The target is a cytochrome c from Hyphomicrobiales bacteria, possibly a single domain of the full protein. Its binding site is mostly helical, with hydrophobic side chains set among polar and charged ones.

Target sequence: MGATKAKAEDGALRRAVFSALLLGLSATAVAAADNLRTVIELPPEVRTQFLEHMRTHMTSLDNVIQLIADGKLKEAGVLARSEMAIGQGSGLGRHMPREFREMGFEFHRAADDFARVTDEMVEPFDAQGWQKVVASLGKITMRCNGCHVAFRIK

Starting minibinder, 80 residues: MSDSDDDIDEIESEAEEELDNNPKLGSNQLLAKLLDVLKKISKVSDDDDDDEVSKIDKFARKMIRKVSPYFRMEFDQLVD

The predicted pose of the binder on its target:
Amino acid sequence: MGATKAKAEDGALRRAVFSALLLGLSATAVAAADNLRTVIELPPEVRTQFLEHMRTHMTSLDNVIQLIADGKLKEAGVLARSEMAIGQGSGLGRHMPREFREMGFEFHRAADDFARVTDEMVEPFDAQGWQKVVASLGKITMRCNGCHVAFRIK
Amino acid sequence: MSDSDDDIDEIESEAEEELDNNPKLGSNQLLAKLLDVLKKISKVSDDDDDDEVSKIDKFARKMIRKVSPYFRMEFDQLVD
Repeated sequence: MGATKAKAEDGALRRAVFSALLLGLSATAVAAADNLRTVIELPPEVRTQFLEHMRTHMTSLDNVIQLIADGKLKEAGVLARSEMAIGQGSGLGRHMPREFREMGFEFHRAADDFARVTDEMVEPFDAQGWQKVVASLGKITMRCNGCHVAFRIK
Repeated sequence: MSDSDDDIDEIESEAEEELDNNPKLGSNQLLAKLLDVLKKISKVSDDDDDDEVSKIDKFARKMIRKVSPYFRMEFDQLVD
């Protein structure tokens, strides 16, 4: 990802730490991007299970984000630990390429880290506390997007 | 603009305006900007001032609420 920046001089999106996962304008070239995404072909039953698992994780993440927006940071961490952390994978890794599996582990590890961050927080939540929450949430969502940009399921 | 009179209200107001004026940013870009804003605030904020802490809490919750629909839309599109 970072090694492929043909037009890195776009100014507004030069934040390599941030937005690098999105790569700015490159995300809008869906048809051209199909040549860059690795296609994972799955048996139909496995594909169905995997897509259901992904929808479950999207629901879990949405619930975590809503709890954060409500200021219920410790509850958000408890939910992330129970639904998204290490141990909450699909169990379908034997059907996936190594790079996909590595990204999946990084996602679950990021969820563990988020839960640990929120466990350690004490009310009232100040700017430093919110900084840690936002940073750890960003690590989770970066993993979601990174995998989705790199792979396509058939 | 980190003088002793540097106002958290100014930082928050500029951040809200910037996010509202850039509706085409992706959700991770929006979080990254929010993180930068929180870092600026933490450099000028007083942890012991309960009013400032309450302001920051309300601001952060508001910004996460602004960003959350973008995640939902993006994740729905990316699952195929």

Every structure and effect on binding described here comes from computation rather than experiment.

At the start, binder helix 2 lays Leu31, Leu34, Leu35 and Leu38 along the target stretch from Trp130 to Leu137. Binder helix 3 runs past target Trp130, Ala69, Ile65 and Met58. Each variant is made from, and compared with, the best design so far, called the parent.

What does D76R/V79L do at the end of helix 3? Predicted affinity is about the same, so the parent stays. Binder Val79 only grazes target Leu51, whereas leucine rests against target Arg55, Met58 and His148. Binder Arg76 loses the aspartate's faint touch on target Met58. The added packing brings no net benefit.

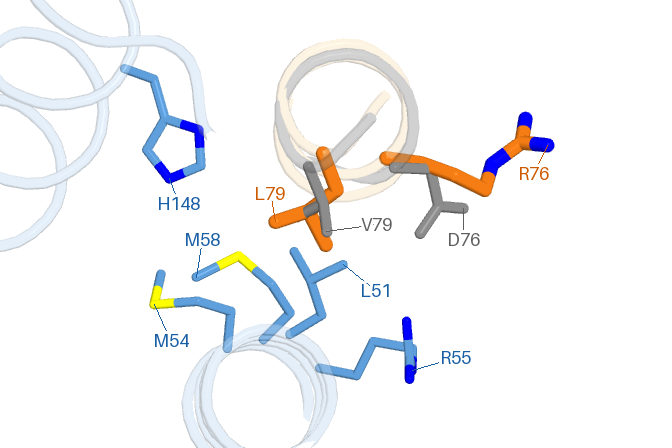
V79L and D76R are shown with target Leu51, Arg55, Met58 and His148, with old side chains gray, new ones orange and target residues blue. Throughout, dashed lines are the polar contacts of just the one model drawn; the description keeps to bonds found in a majority of the models.

How does S42D/S68L fare, replacing a serine in each of helices 2 and 3? Predicted affinity increases, and this variant becomes the parent. Binder Asp42 keeps the serine's contact with target Ala127 and adds a hydrogen bond to target Gln131. Binder Leu68 trades a hydrogen bond to target Gln66 for packing against that residue and its neighbor Ile65. Leucine plausibly suits this partly nonpolar surface, though either change could supply the gain.

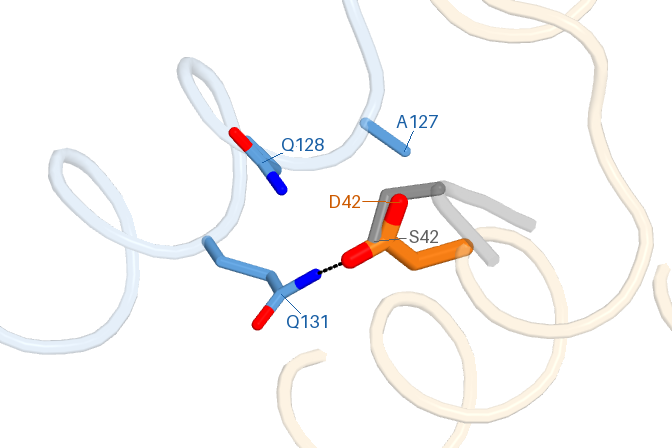
S42D is shown with target Ala127, Gln128 and Gln131.

What happens when Y70Q/F75A removes two aromatic rings from helix 3? The variant is expected to be a stronger binder, and both changes are carried forward. Binder position 70 has no lasting target contact with either side chain. Binder Phe75 lies against target Arg55 and Met58, while alanine keeps only Met58. These contacts do not explain the improvement.

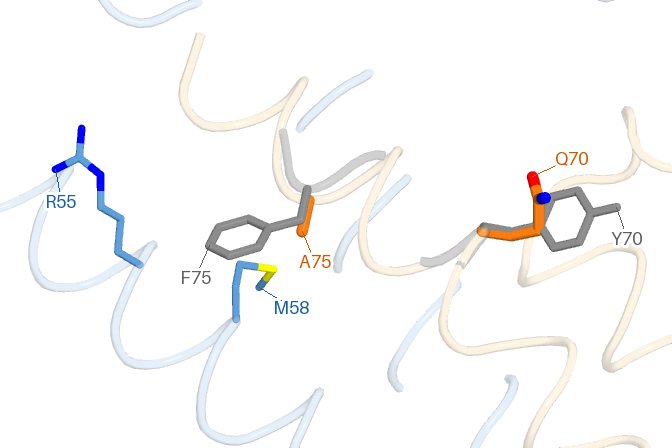
F75A and Y70Q are shown with target Arg55 and Met58.

What comes of the conservative pair D36E/I64M? Predicted affinity holds level, and the parent is kept. Binder position 36, in helix 2, engages the target neither before nor after. In helix 3, binder Met64 covers target Ile68 and Ala69 just as isoleucine does.

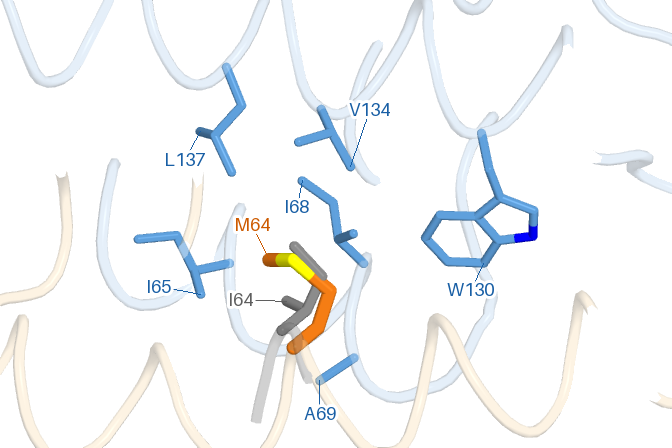
I64M is shown with target Ile65, Ile68, Ala69 and Trp130.

And if methionine has an aromatic partner in helix 2, as in K33F/I64M? Predicted affinity is again similar, and neither change is adopted. Binder Phe33 reaches target Phe18, where lysine has no steady partner, and binder Met64 still meets target Ile68 and Ala69. Binder Arg65 loses its salt bridge to target Asp70, so gains and losses may cancel.

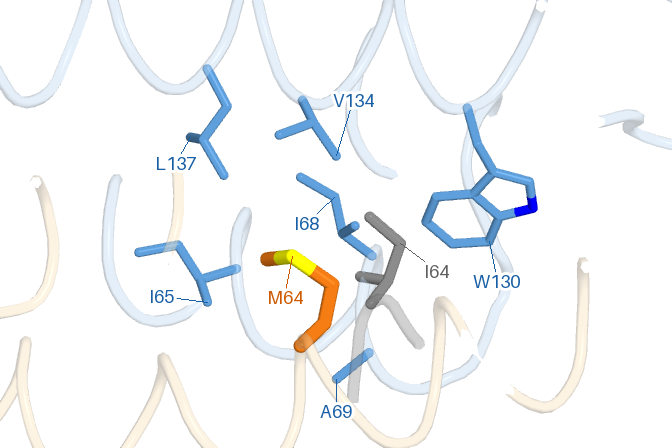
I64M appears among target Ile68, Ala69, Val134 and Leu137.

What about D7K/I64M, which reverses a charge in helix 1? Binding is predicted to be essentially unchanged, and the parent remains. Binder position 7 makes no stable target contact with either charge, and position 64 retains target Ile68 and Ala69. Across these pairings, methionine looks like an equivalent hydrophobic filler.

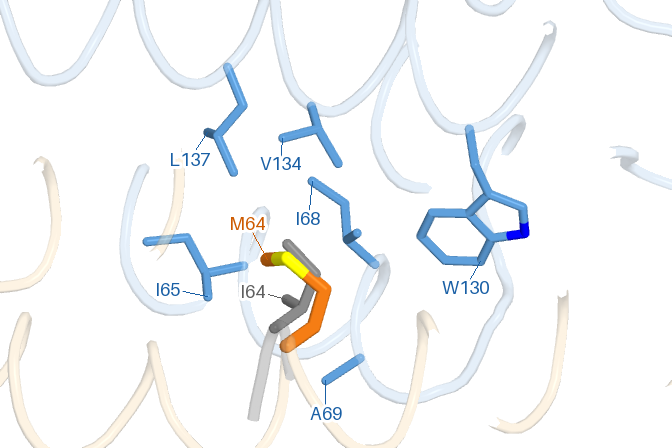
I64M is drawn with target Ile68, Ala69, Trp130 and Val134.

How does the binder respond to S45H/F71Y? Predicted affinity stays about level, so the pair is set aside. Binder loop residue 45 only skims the target in either form. In helix 3, binder Tyr71 keeps phenylalanine's packing against target Leu61, Asp62 and Ile65, and now hydrogen-bonds to the backbone of target Met58. That bond may merely repay the cost of taking a hydroxyl out of water.

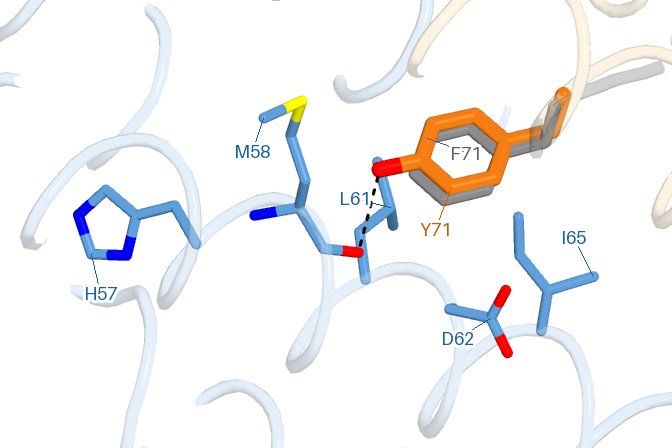
F71Y is shown with target Met58, Leu61, Asp62 and Ile65.

What if L38Q/R61Q puts glutamine into helices 2 and 3? Predicted affinity decreases, and the variant is dropped. Binder Leu38 nestles against target Trp130, Gln131 and Val134, but glutamine retains only Trp130. Binder Gln61 loses arginine's contact with target Asp70, including a hydrogen bond to its backbone. Either loss could matter.

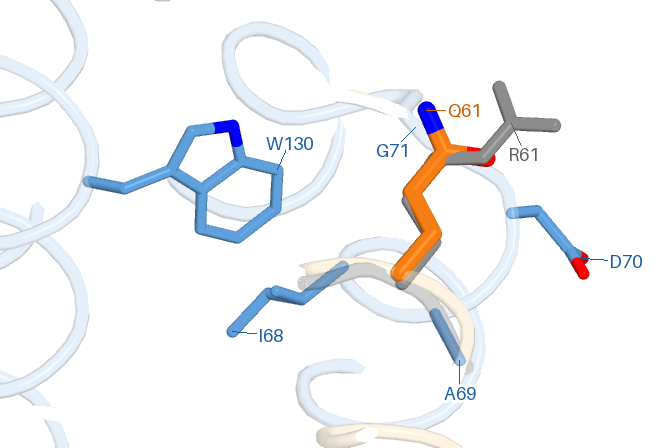
R61Q is shown with target Ala69, Asp70, Gly71 and Trp130.

What is the effect of L31T/A60V? Predicted affinity is far lower, so the parent stands. Binder Leu31 spans target Val134, Leu137 and Thr141, whereas the shorter, more polar threonine hardly reaches the surface. In helix 3, binder Val60 contacts target Trp130 as alanine does, but binder Asp57 loses its hydrogen bond to that tryptophan. Lost hydrophobic cover, crowding by valine or both may be responsible.

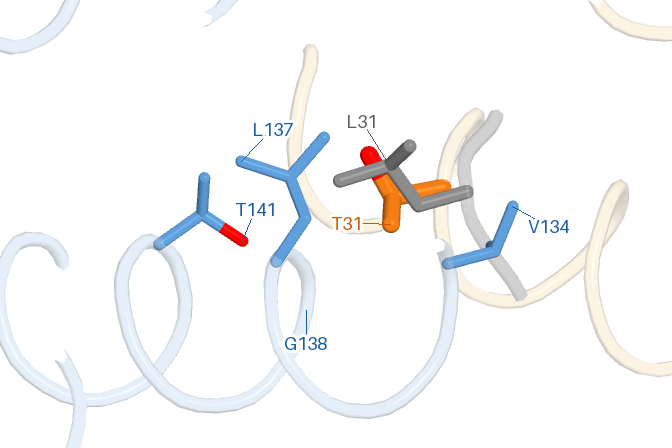
L31T is shown with target Val134, Leu137, Gly138 and Thr141.

What follows when L38N/L68V replaces two leucines? The variant is expected to be a much weaker binder and is discarded. Binder Asn38 gives up leucine's packing against target Trp130, Gln131 and Val134, making just a backbone hydrogen bond to Gln131. Binder Val68 still touches target Ile65 and Gln66. This points toward position 38 without isolating it.

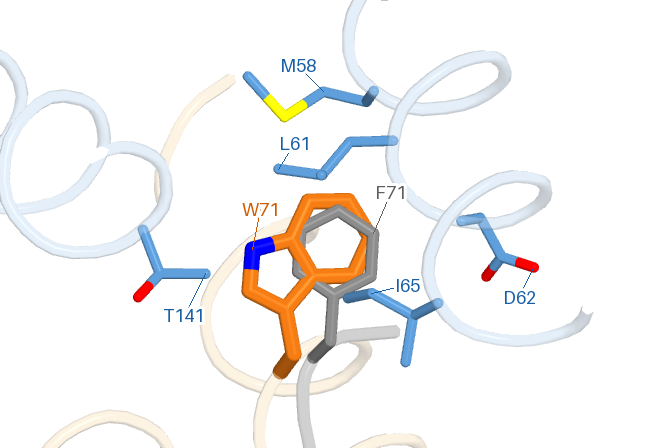
L38N is shown with target Trp130, Gln131 and Val134.

How does L38A/A60V do, shrinking one side chain and enlarging another? It is predicted to diminish binding sharply and is not kept. Binder Ala38 retains target Gln131 but loses Trp130 and Val134, while binder position 60 stays on target Trp130. Alanine is nonpolar, so size probably matters at position 38 too, although valine at 60 may share the blame.

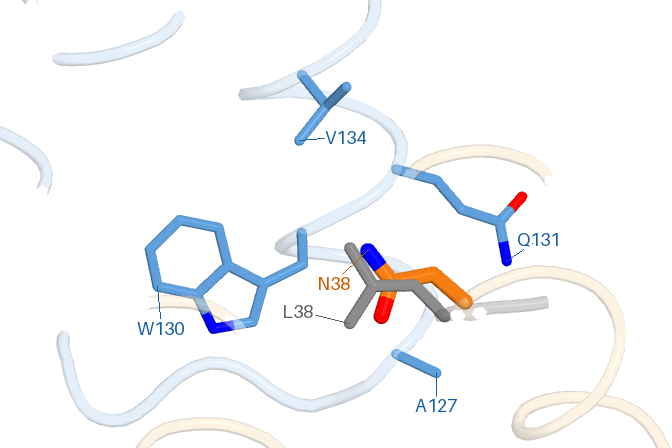
Correction pending



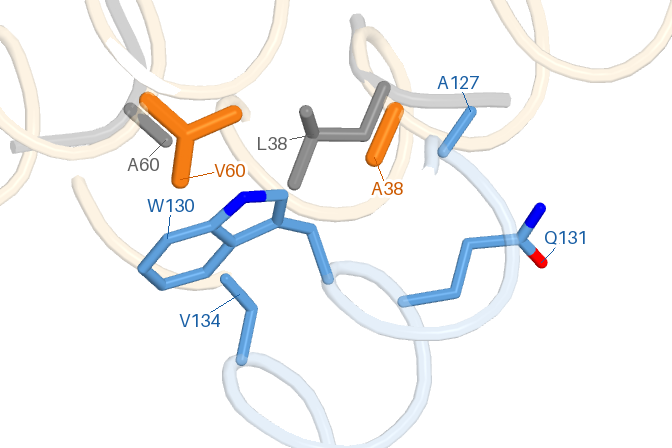
L38A and A60V are shown with target Trp130, Gln131 and Val134.

What does K39G/A75V bring? Predicted affinity barely moves, and the parent continues. In helix 2, binder Gly39 loses most of lysine's contact with target Gln131, while binder Val75 meets target Met58 as alanine does. The lysine's packing appears dispensable in this pairing.

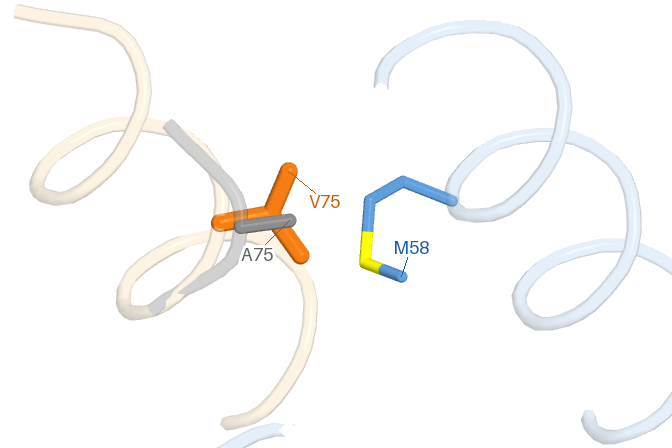
A75V is shown with target Met58.

Where does L68F/R72G, a pair one turn apart in helix 3, lead? Predicted affinity is lower, and the parent is retained. Binder Phe68 sits against target Asp62 and Ile65, where leucine meets Ile65 and Gln66. Binder Gly72 loses arginine's salt bridge to target Asp62, a plausible cost, and glycine may also loosen the helix.

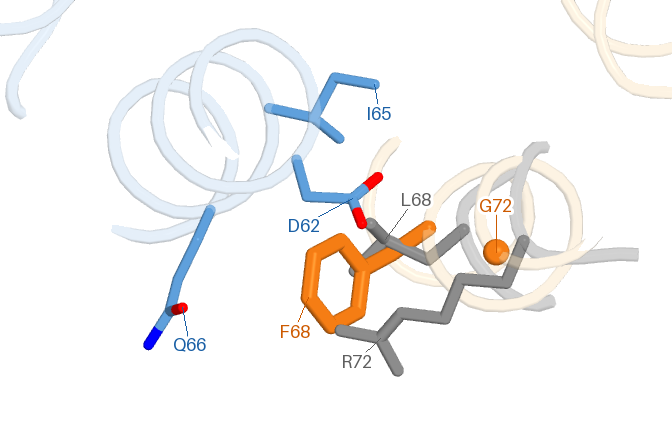
L68F and R72G are shown with target Asp62, Ile65 and Gln66.

What if R61M/R72H exchanges two arginines in that helix? The variant is expected to be a weaker binder and is passed over. Binder Met61 preserves the packing from target Ala69 to Gly71 and on Trp130, but lacks the hydrogen bond to the Asp70 backbone. Binder His72 replaces the salt bridge to target Asp62 with a hydrogen bond. Because their packing survives, the arginines' charge and hydrogen bonding probably matter near these acidic residues.

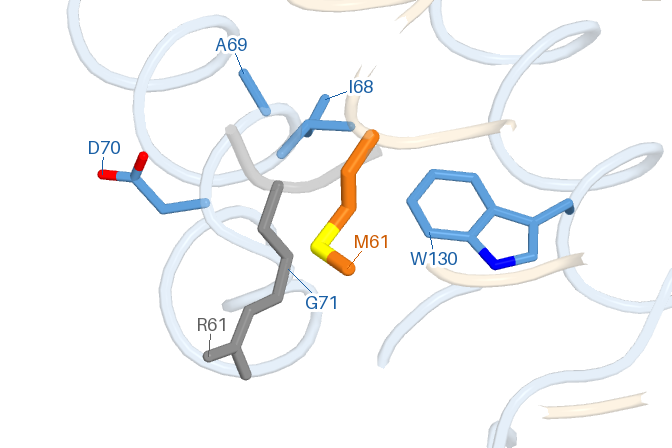
R61M is shown with target Ala69, Asp70, Gly71 and Trp130.

How do the two tyrosines of K39Y/L68Y perform? Predicted affinity decreases, and neither is carried forward. Binder Tyr39 only brushes target Gln131, which lysine lies against. Binder Tyr68 keeps target Ile65 and Gln66 and adds a hydrogen bond to target Asp62, while binder Asp42 loses its bond to target Gln131. The weakened contacts around Gln131 may outweigh the new bond, or a ring may fit position 68 poorly.

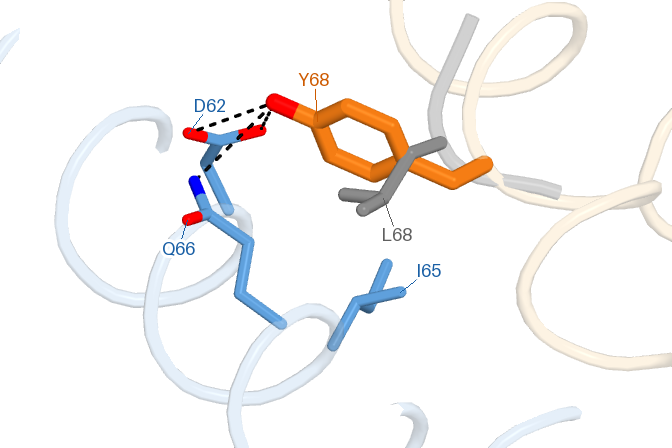
L68Y is shown with target Asp62, Ile65 and Gln66.

What results from trimming side chains at the end of helix 3 with Q77A/V79G? Predicted affinity is about unchanged, and the parent stays. Binder position 77 has no persistent target partner either way, and Gly79 loses valine's contact with target Arg55. This tip seems to contribute little.

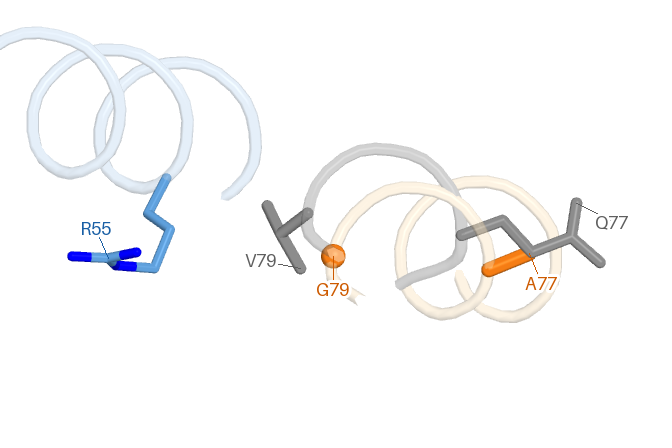
V79G and Q77A are shown with target Arg55.

The best design overall carries S42D/S68L/Y70Q/F75A. Its predicted affinity is far higher than that of the starting design, and its interface is modelled with confidence.

Final sequence: MSDSDDDIDEIESEAEEELDNNPKLGSNQLLAKLLDVLKKIDKVSDDDDDDEVSKIDKFARKMIRKVLPQFRMEADQLVD

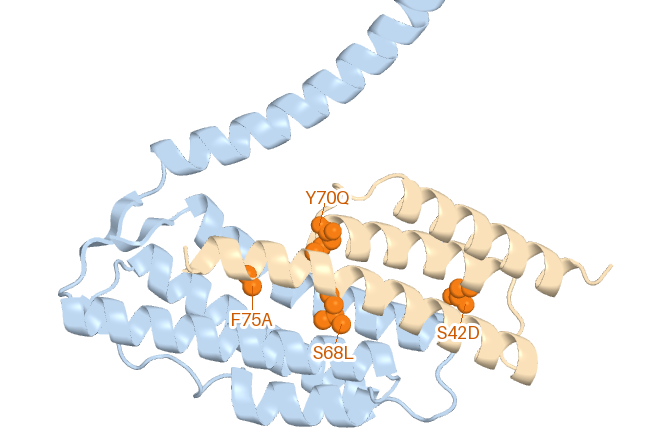
The final complex shows the target in pale blue and the binder in pale orange, with the side chains of S42D/S68L/Y70Q/F75A as orange spheres.

For this target, the predictions favor leucine-sized hydrophobic side chains at binder positions 31 and 38, covering target Trp130, Val134 and Leu137, together with a small alanine at 60. Along binder helix 3, they favor isoleucine or methionine at 64, leucine at 68 and phenylalanine or tyrosine at 71, facing the target surface from Met58 to Ala69. Around this core, they favor binder Arg61 and Arg72 beside target Asp70 and Asp62, and binder Asp42 beside target Gln131. Alanine or valine suffices at binder position 75.

Since the changes come in pairs, these individual preferences are inferences. With that caution, the predictions argue against short or polar replacements at binder positions 31 and 38, valine at 60, aromatic rings at 68 and removal of the arginines at 61 and 72, and they show no reward for extra packing at 79.